Nanobody designs against a Bacillaceae acyl carrier protein

A phenylalanine on a loop was the most distinctive residue of the site on this target, an acyl carrier protein from Bacillaceae. Around it lay glutamates, arginines and aliphatic side chains, many of them on the neighbouring helix. The binder was a nanobody (VHH) of 121 residues.

Target sequence: MINQEKKDHILSLIAEIADIQKDDIKDESTFEEIGMDSLMALELAVRIEREFEVFIQEEELMNLRKVEDVFLFVEQGGFID

Starting binder: QVQLVESGGGLVQAGGSLRLSCAASGFTFSEDPMHWYRQAPGKEREWVAAITARTGKTHYADSVKGRFTISRDNAKNTVYLQMNSLKPEDTAVYYCNVRAIDYDGEPGSYWGQGTQVTVSA

Predicted structure:
């Protein structure tokens, strides 16, 4: 399970990039539902790689479609393990 | 604008070594992980190795573990791939890749033009 501090940080990044309130984001929210387009998702990927010291391969980007996907990816440490 | 330029490819016999370089510009090199990919003729591009910016943590595809070493030199804005114990199966065009935000604030995934590595039996 990803800890609450990391989860809150990820939610803050998403809220900032999508210009929405953090409280409006649910774990099961899709990027489409919260108005995150492909450019915003790419920005999120850059920020996630920086903040959590993880790697996102190009094919993995296409698999990140909802908020909880990001939580799981960061919990796994990307492809590190 | 972000630019990546690979060099160091060539023809080498199996068992030999090559060192690839990727010179980077147009973004803050010290902040973003760097990746190497490769693409053999008629095959899909495959991920090879990556290195994080701050801690220098590395990760490798199973096919190259123990033979290839990725490193970075932030003072020279350059990432390297040391390739040892080369096999004919390593023959490919090698690309470096970064996801970065350019100086205008635009995020992107950026690729070099590639450098050819050919390993003969």
């Amino acid at each position: 399970m990803i800890n609450q501090e990391k989860k809150d940080h990820i939610l803050s990044l998403i809220a900032e990039i999508a210009d929405i309130q953090k409280d409006d984001i649910k774990d099961e929210s899709t990027f489409e539902e919260i108005g995150m387009d492909s450019l915003m998702a790419l920005e999120l990927a850059v920020r996630i790689e920086r903040e959590f010291e993880v790697f996102i391969q190009e094919e993995e980007l296409m698999n990140l479609r909802k908020v909880e996907d990001v939580f799981l990816f960061v919990e796994q440490g990307g492809f590190i393990d | 604008q972000v630019q990546l330029v690979e060099s160091g490819g060539g023809l080498v016999q199996a068992g030999g070594s090559l060192r690839l370089s990727c010179a980077a510009s147009g973004f803050t090199f010290s902040e973003d992980p760097m990746h190497w990919y490769r693409q053999a003729p008629g095959k899909e591009r495959e991920w090879v190795a990556a290195i994080t910016a701050r801690t220098g943590k590395t990760h490798y595809a199973d096919s190259v573990k123990g033979r290839f070493t990725i490193s970075r030199d932030n003072a020279k804005n350059t990432v390297y791939l040391q390739m040892n114990s080369l096999k004919p199966e390593d023959t490919a065009v090698y690309y470096c890749n970064v996801r970065a935000i350019d100086y205008d604030g635009e995020p992107g995934s950026y690729w070099g033009q590639g450098t050819q590595v050919t390993v003969s039996a």

Numbering runs sequentially along each chain and follows no antibody scheme. All structures and effects on binding were computed predictions, not measurements.

In the starting complex, binder P33, H35, A50, T52 and H59 surrounded that phenylalanine, target F55. CDR1 formed salt bridges with target R50, CDR2 hydrogen-bonded to target E53, CDR3 lay against the helix bearing L42 and V46, and the framework met target Q57 and E58. Each design was made from the best one so far, called the incumbent, and compared with it.

When R99G was applied to the binder, predicted binding went down sharply. In CDR3, R99 had packed against target L42, I56 and L61, formed salt bridges with E49 and E58, and hydrogen-bonded to the I56 backbone. The glycine variant could not be placed reliably on the target. Removing the side chain presumably cost an anchor, and may also have loosened the loop.

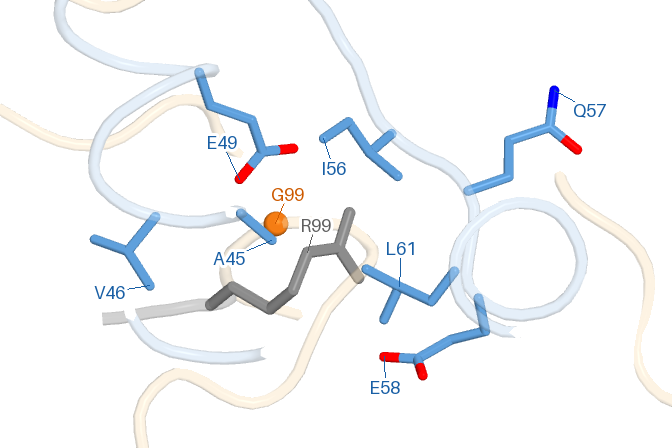
R99G laid onto the earlier design's pose near target E49, I56, E58 and L61, with the old side chain gray, the new one orange and target residues blue. These views use one predicted model apiece and draw its polar contacts as dashes; the text counts only contacts that most of the models share.

P33Y+R99V lowered predicted affinity. In CDR1, tyrosine kept the proline's contacts with target E49 and F55 and added packing and backbone hydrogen bonds at E53 and V54. Valine, however, only grazed target L42, A45, V46 and E49. Binder T52 also lost its hold on target E53, and binder E31 its packing on R50. Valine may have been too short, or tyrosine may have crowded its neighbours.

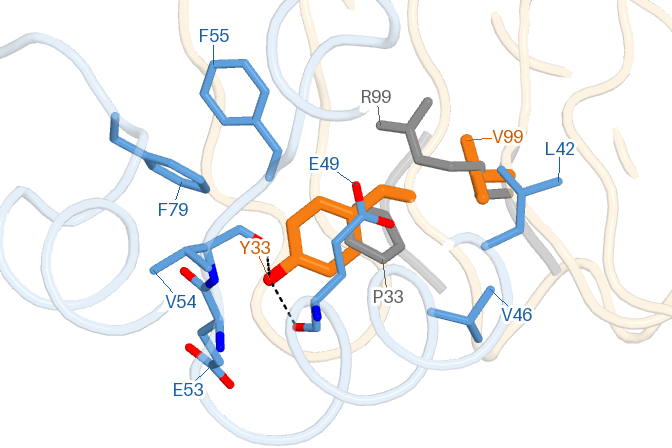
P33Y+R99V with target L42, V46, E49, E53, V54 and F55.

The R99M variant's computed affinity was higher than the incumbent's. Methionine gave up the arginine's salt bridges and packed against target L42, A45 and I56. Target E58 lost its hydrogen bond from binder S109 but gained a salt bridge from framework R45. A long, flexible, uncharged side chain probably suited this hydrophobic patch, offering reach that glycine and valine lacked without burying a charge. R99M was carried forward.

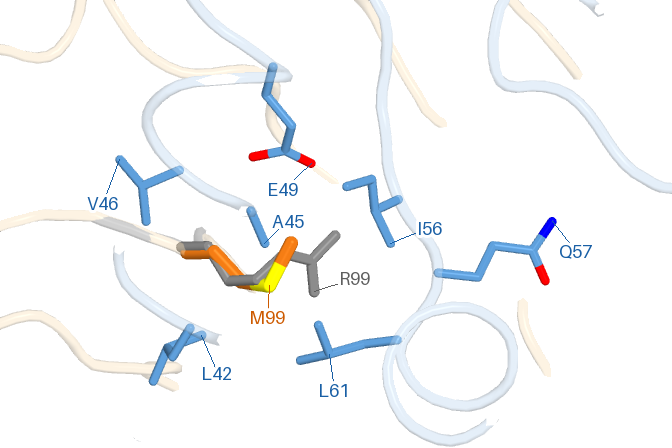
R99M among target L42, A45, V46, E49 and I56.

P33A was predicted to be about neutral for binding. Where proline had packed against target E49 and F55, alanine only brushed them and V54. Binder H35 gained a hydrogen bond to target E49, while binder E31 lost its packing on R50. The proline ring appeared dispensable, but the incumbent stayed.

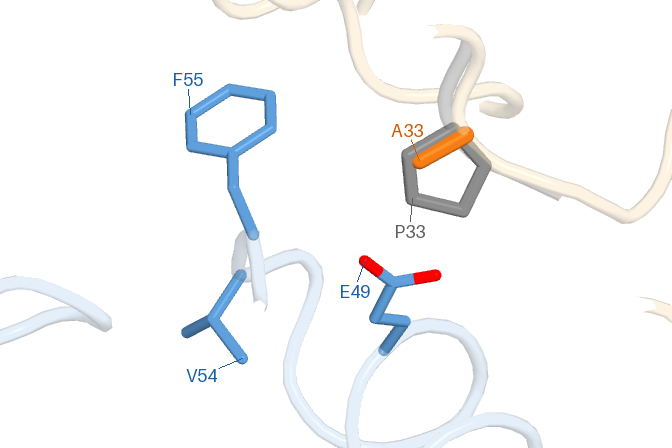
P33A beside target E49, V54 and F55.

Per the model, binding after R54Q+G108Q moved downward. In CDR2, glutamine kept the packing and backbone hydrogen bond with target E53 but lost the arginine's hydrogen bond to the target R50 backbone. It also removed a positive charge beside an acidic surface, a plausible cost. In CDR3, Q108 made only glancing contact with target L42, as glycine had.

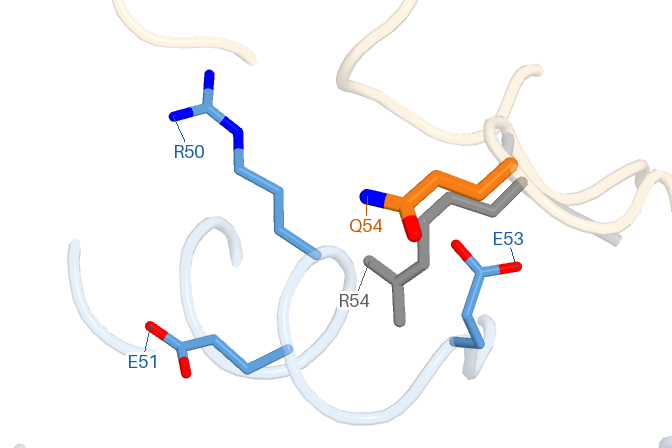
R54Q near target R50, E51 and E53.

The binder with A50E+H59L was expected to bind far less avidly than the incumbent. Both CDR2 positions still packed against target F55, and L59 kept the contact with F79. Elsewhere, the salt bridge from binder R45 to target E58 and the packing of M99 on target A45 disappeared, while binder S109 regained its bond to E58. A carboxylate pressed against an aromatic ring may have been costly to strip of water, though the leucine could also have contributed.

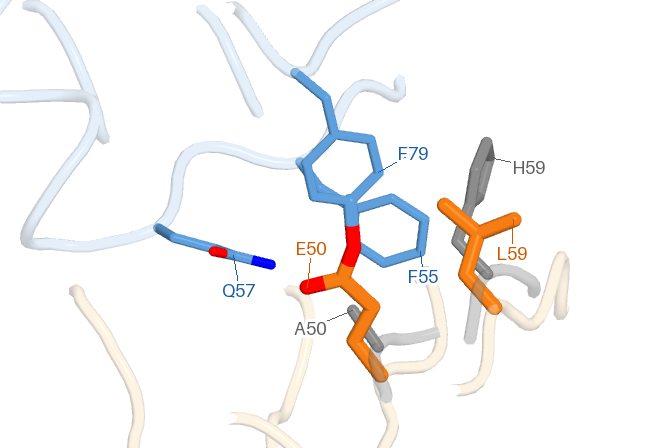
A50E+H59L with target F55, Q57 and F79.

When H59D+I101Y was applied, predicted binding went up. Isoleucine in CDR3 had packed only on target V46, whereas tyrosine lay across E43, V46, R47 and R50 and hydrogen-bonded to E43. An aromatic ring with a hydroxyl is a natural match for such a mixed face of aliphatic and charged side chains. D59 kept target F55 but let go of F79. Binder H35 gained a hydrogen bond to target E49 and binder Y37 packed on E58, while P107 left target L42. Both substitutions were kept, with their separate shares unresolved.

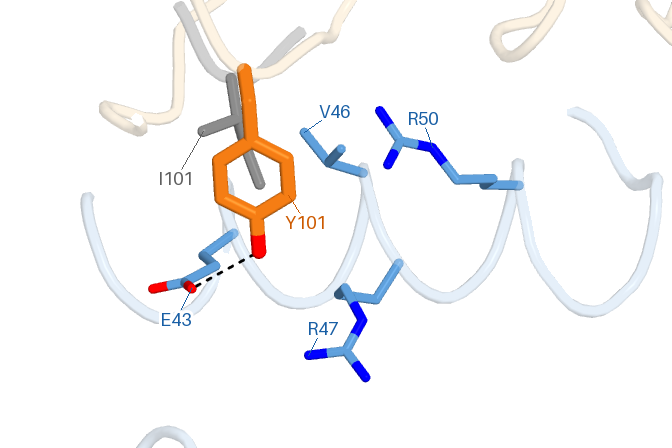
I101Y against target E43, V46, R47 and R50.

D32N+P33I reduced the modelled affinity. In CDR1, asparagine gave up the aspartate's salt bridge to target R50, and isoleucine added E53 to the proline's contacts. Binder T55 lost its hydrogen bonds to target E53 and binder E31 its packing on R50, although binder R54 gained a salt bridge to E53. The branched side chain may have disturbed the way CDR2 held that glutamate.

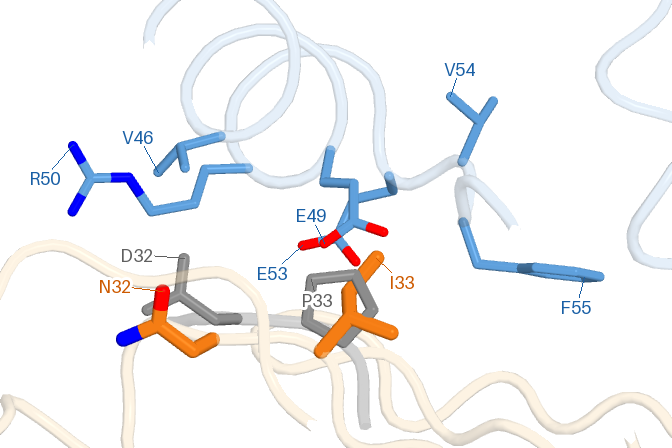
D32N+P33I near target E49, R50, E53 and F55.

The T52M+G108F variant's predicted affinity was about the same as the incumbent's. Methionine in CDR2 traded the threonine's hydrogen bond to target E53 for added packing on V54, and binder R54 and T55 lost their backbone bonds to E53. F108 scarcely met target L42, though binder P107 returned to it. Extra packing may have offset the lost polar contacts, and neither substitution was kept.

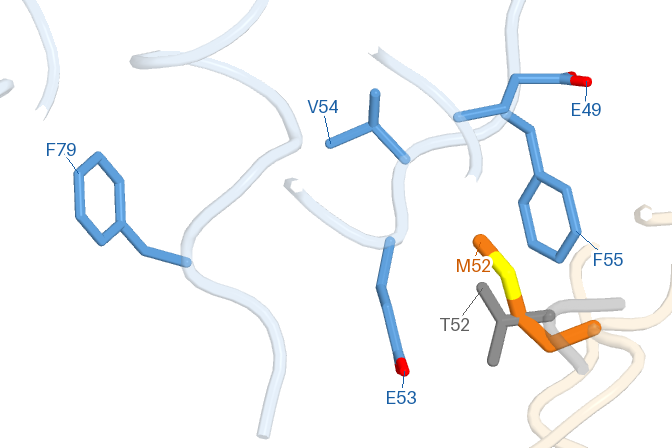
T52M with target E53, V54 and F55.

K57G+G108R was a predicted loss for binding. Position 57 in CDR2 only grazed target F55 before and after, as did position 108 with target L42. Binder R54 even gained a salt bridge to target E53, and P107 packed on L42. The contacts did not explain the decline, although moving glycines can change the shapes that loops prefer.

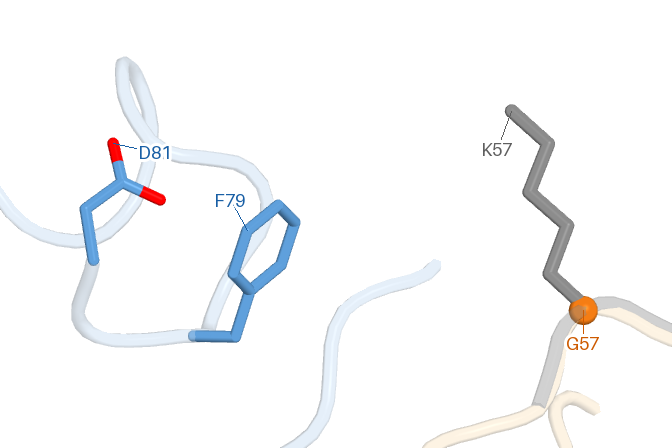
K57G near target F79 and D81.

Modelled binding after D32A+P33A moved upward. A32 had no lasting target contact in place of the salt bridge to R50, and A33 packed on target E49 but no longer on F55. Fewer contacts hardly explained a gain. Since P33A alone had been neutral in an earlier background, the benefit may have come from removing an acid near an acidic target, or from the two changes together reshaping CDR1. This design became the incumbent.

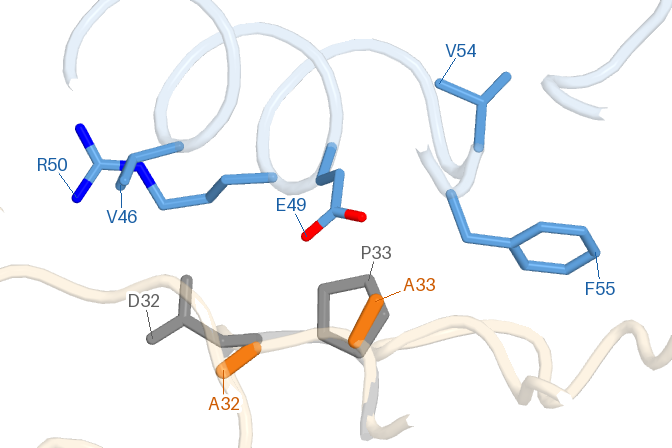
D32A+P33A near target E49, R50 and F55.

The binder with Y101I was expected to bind less avidly than the incumbent. The reversion lost the hydrogen bond to target E43 and the packing on E43 and R47, leaving only V46. Binder P107 replaced S109 against target L42. As a single change, it showed that the tyrosine contributed in its own right, probably by spanning more of the helix.

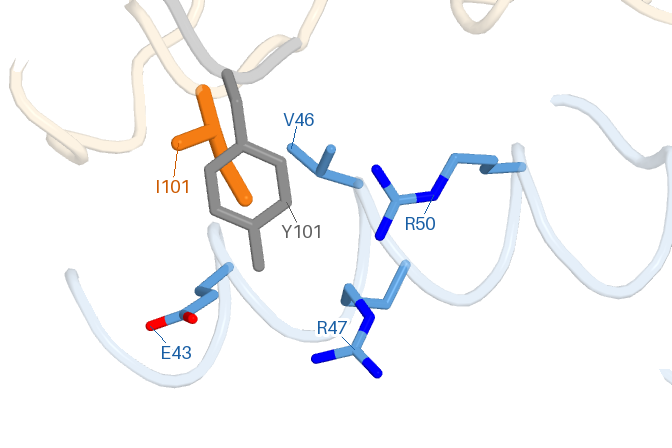
Y101I with target E43, V46 and R47.

With A33H+T52Y applied, predicted binding fell steeply. Histidine added packing on target F55 and hydrogen bonds to the E49 and V54 backbones. Tyrosine kept the threonine's packing but bonded to the backbone of target E53 instead of its side chain. Binder T55 lost its packing and side-chain bond with E53, and binder E31 its packing on target R50. Two rings so close together probably crowded the site, despite the new bonds.

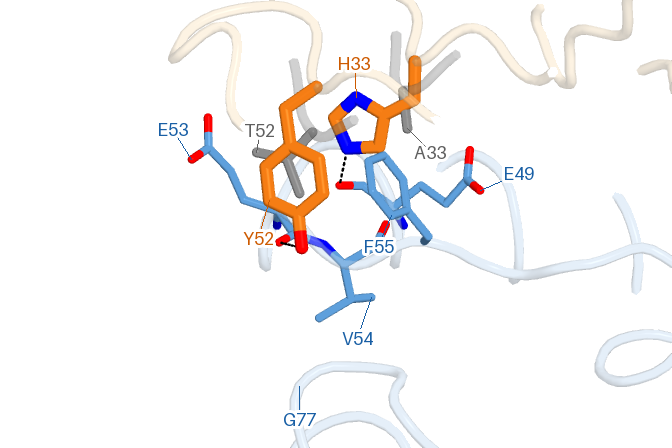
A33H+T52Y around target E49, E53, V54 and F55.

D59Y+S109D greatly lowered predicted affinity. D59 had packed on target F55 and S109, in CDR3, on target L42, but the variant had no dependable pose, so its contacts could not be read. Tyrosine may have been too bulky, or aspartate unwelcome near the leucine and the acidic target E58.

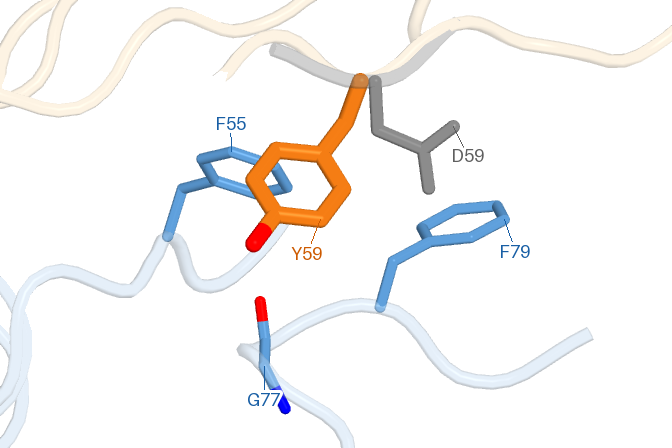
D59Y laid onto the earlier design's pose, near target F55, G77 and F79.

The S109T variant's computed affinity was roughly level with the incumbent's. Serine had packed against target L42, whereas threonine only skimmed it. Either small hydroxyl side chain seemed acceptable, and serine stayed.

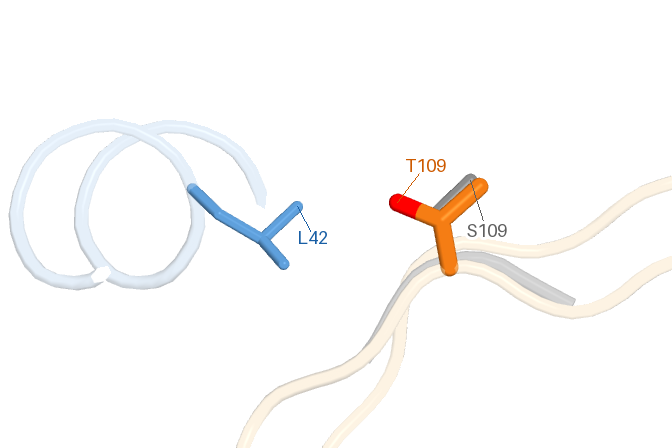
S109T beside target L42.

D59E was essentially neutral for predicted binding. Glutamate packed on target F55 just as aspartate had, which suggested room for an extra methylene but no reward for it. Aspartate was retained.

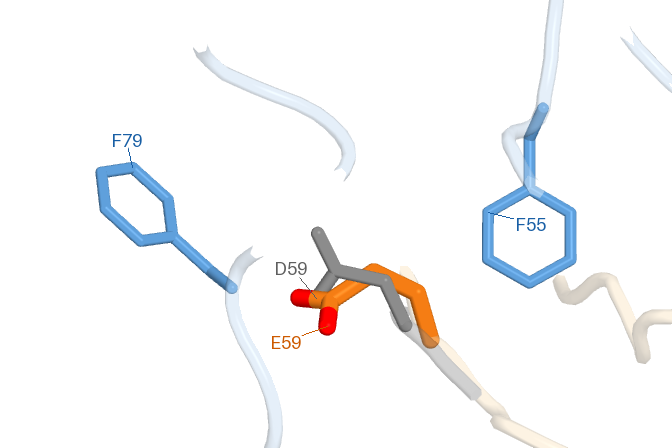
D59E with target F55 and F79.

Per the model, binding after Y101W declined. Tryptophan kept the hydrogen bond to target E43 and the packing on E43, V46 and R47, and also reached R50. However, binder A33 came off target E49 and binder S109 off L42. The larger ring may have shifted the binder enough to loosen those contacts.

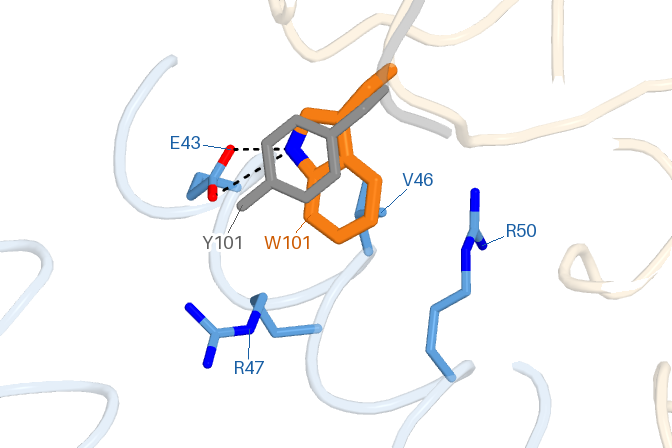
Y101W against target E43, V46, R47 and R50.

The binder with G56E+G108L was expected to bind more weakly than the incumbent. G56 in CDR2 had made no steady contact, while glutamate came just within reach of target E53, and binder T55 stopped packing on that residue. L108 was as marginal at target L42 as glycine. Repulsion between the glutamates, or lost backbone freedom, could have accounted for the drop.

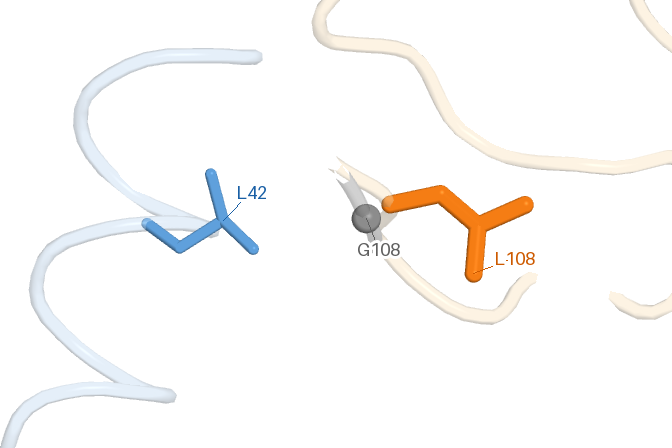
G108L near target L42.

The best design overall was the incumbent established by D32A+P33A. It carried D32A+P33A+H59D+R99M+I101Y, had a confidently modelled interface, and was predicted to bind far better than the starting binder.

Final binder: QVQLVESGGGLVQAGGSLRLSCAASGFTFSEAAMHWYRQAPGKEREWVAAITARTGKTDYADSVKGRFTISRDNAKNTVYLQMNSLKPEDTAVYYCNVMAYDYDGEPGSYWGQGTQVTVSA

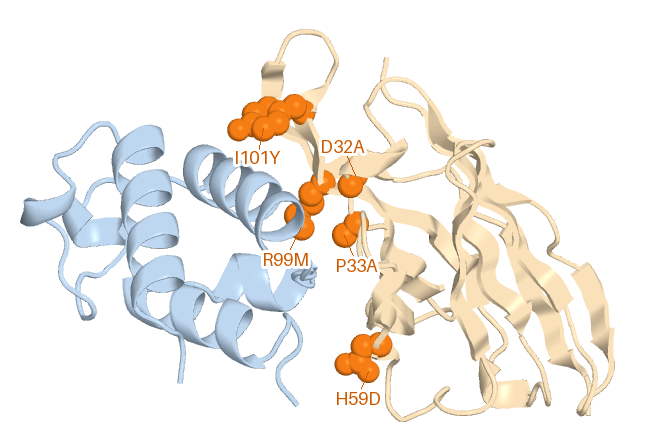
The whole final complex, with the target pale blue, the binder pale orange and side chains that differ from the start as orange spheres.

Against this target, the predictions favored two CDR3 anchors. Position 99 wanted a long, uncharged side chain, with methionine best among those tried at filling the patch of target L42, A45 and I56. Position 101 wanted tyrosine to span target E43, V46 and R47, where isoleucine covered too little and tryptophan appeared too large. Around target F55 and E53, the favored arrangement was compact: alanine at binder 32, 33 and 50, histidine at 35, a short or medium acid at 59, and binder T52, R54 and T55 holding the glutamate. Binder E31 paired with target R50, framework Y37, R45 and W111 met target E58, and a small hydroxyl side chain sufficed at 109.

The predictions argued against shortening position 99. More tentatively, because these changes came in pairs, they argued against bulk at 33, large hydrophobic side chains at 59, and new acids at 50, 56 or 109. No side chain tried at 108 gained a real hold on the target, and added contacts tended not to pay when they came at the expense of neighbouring ones.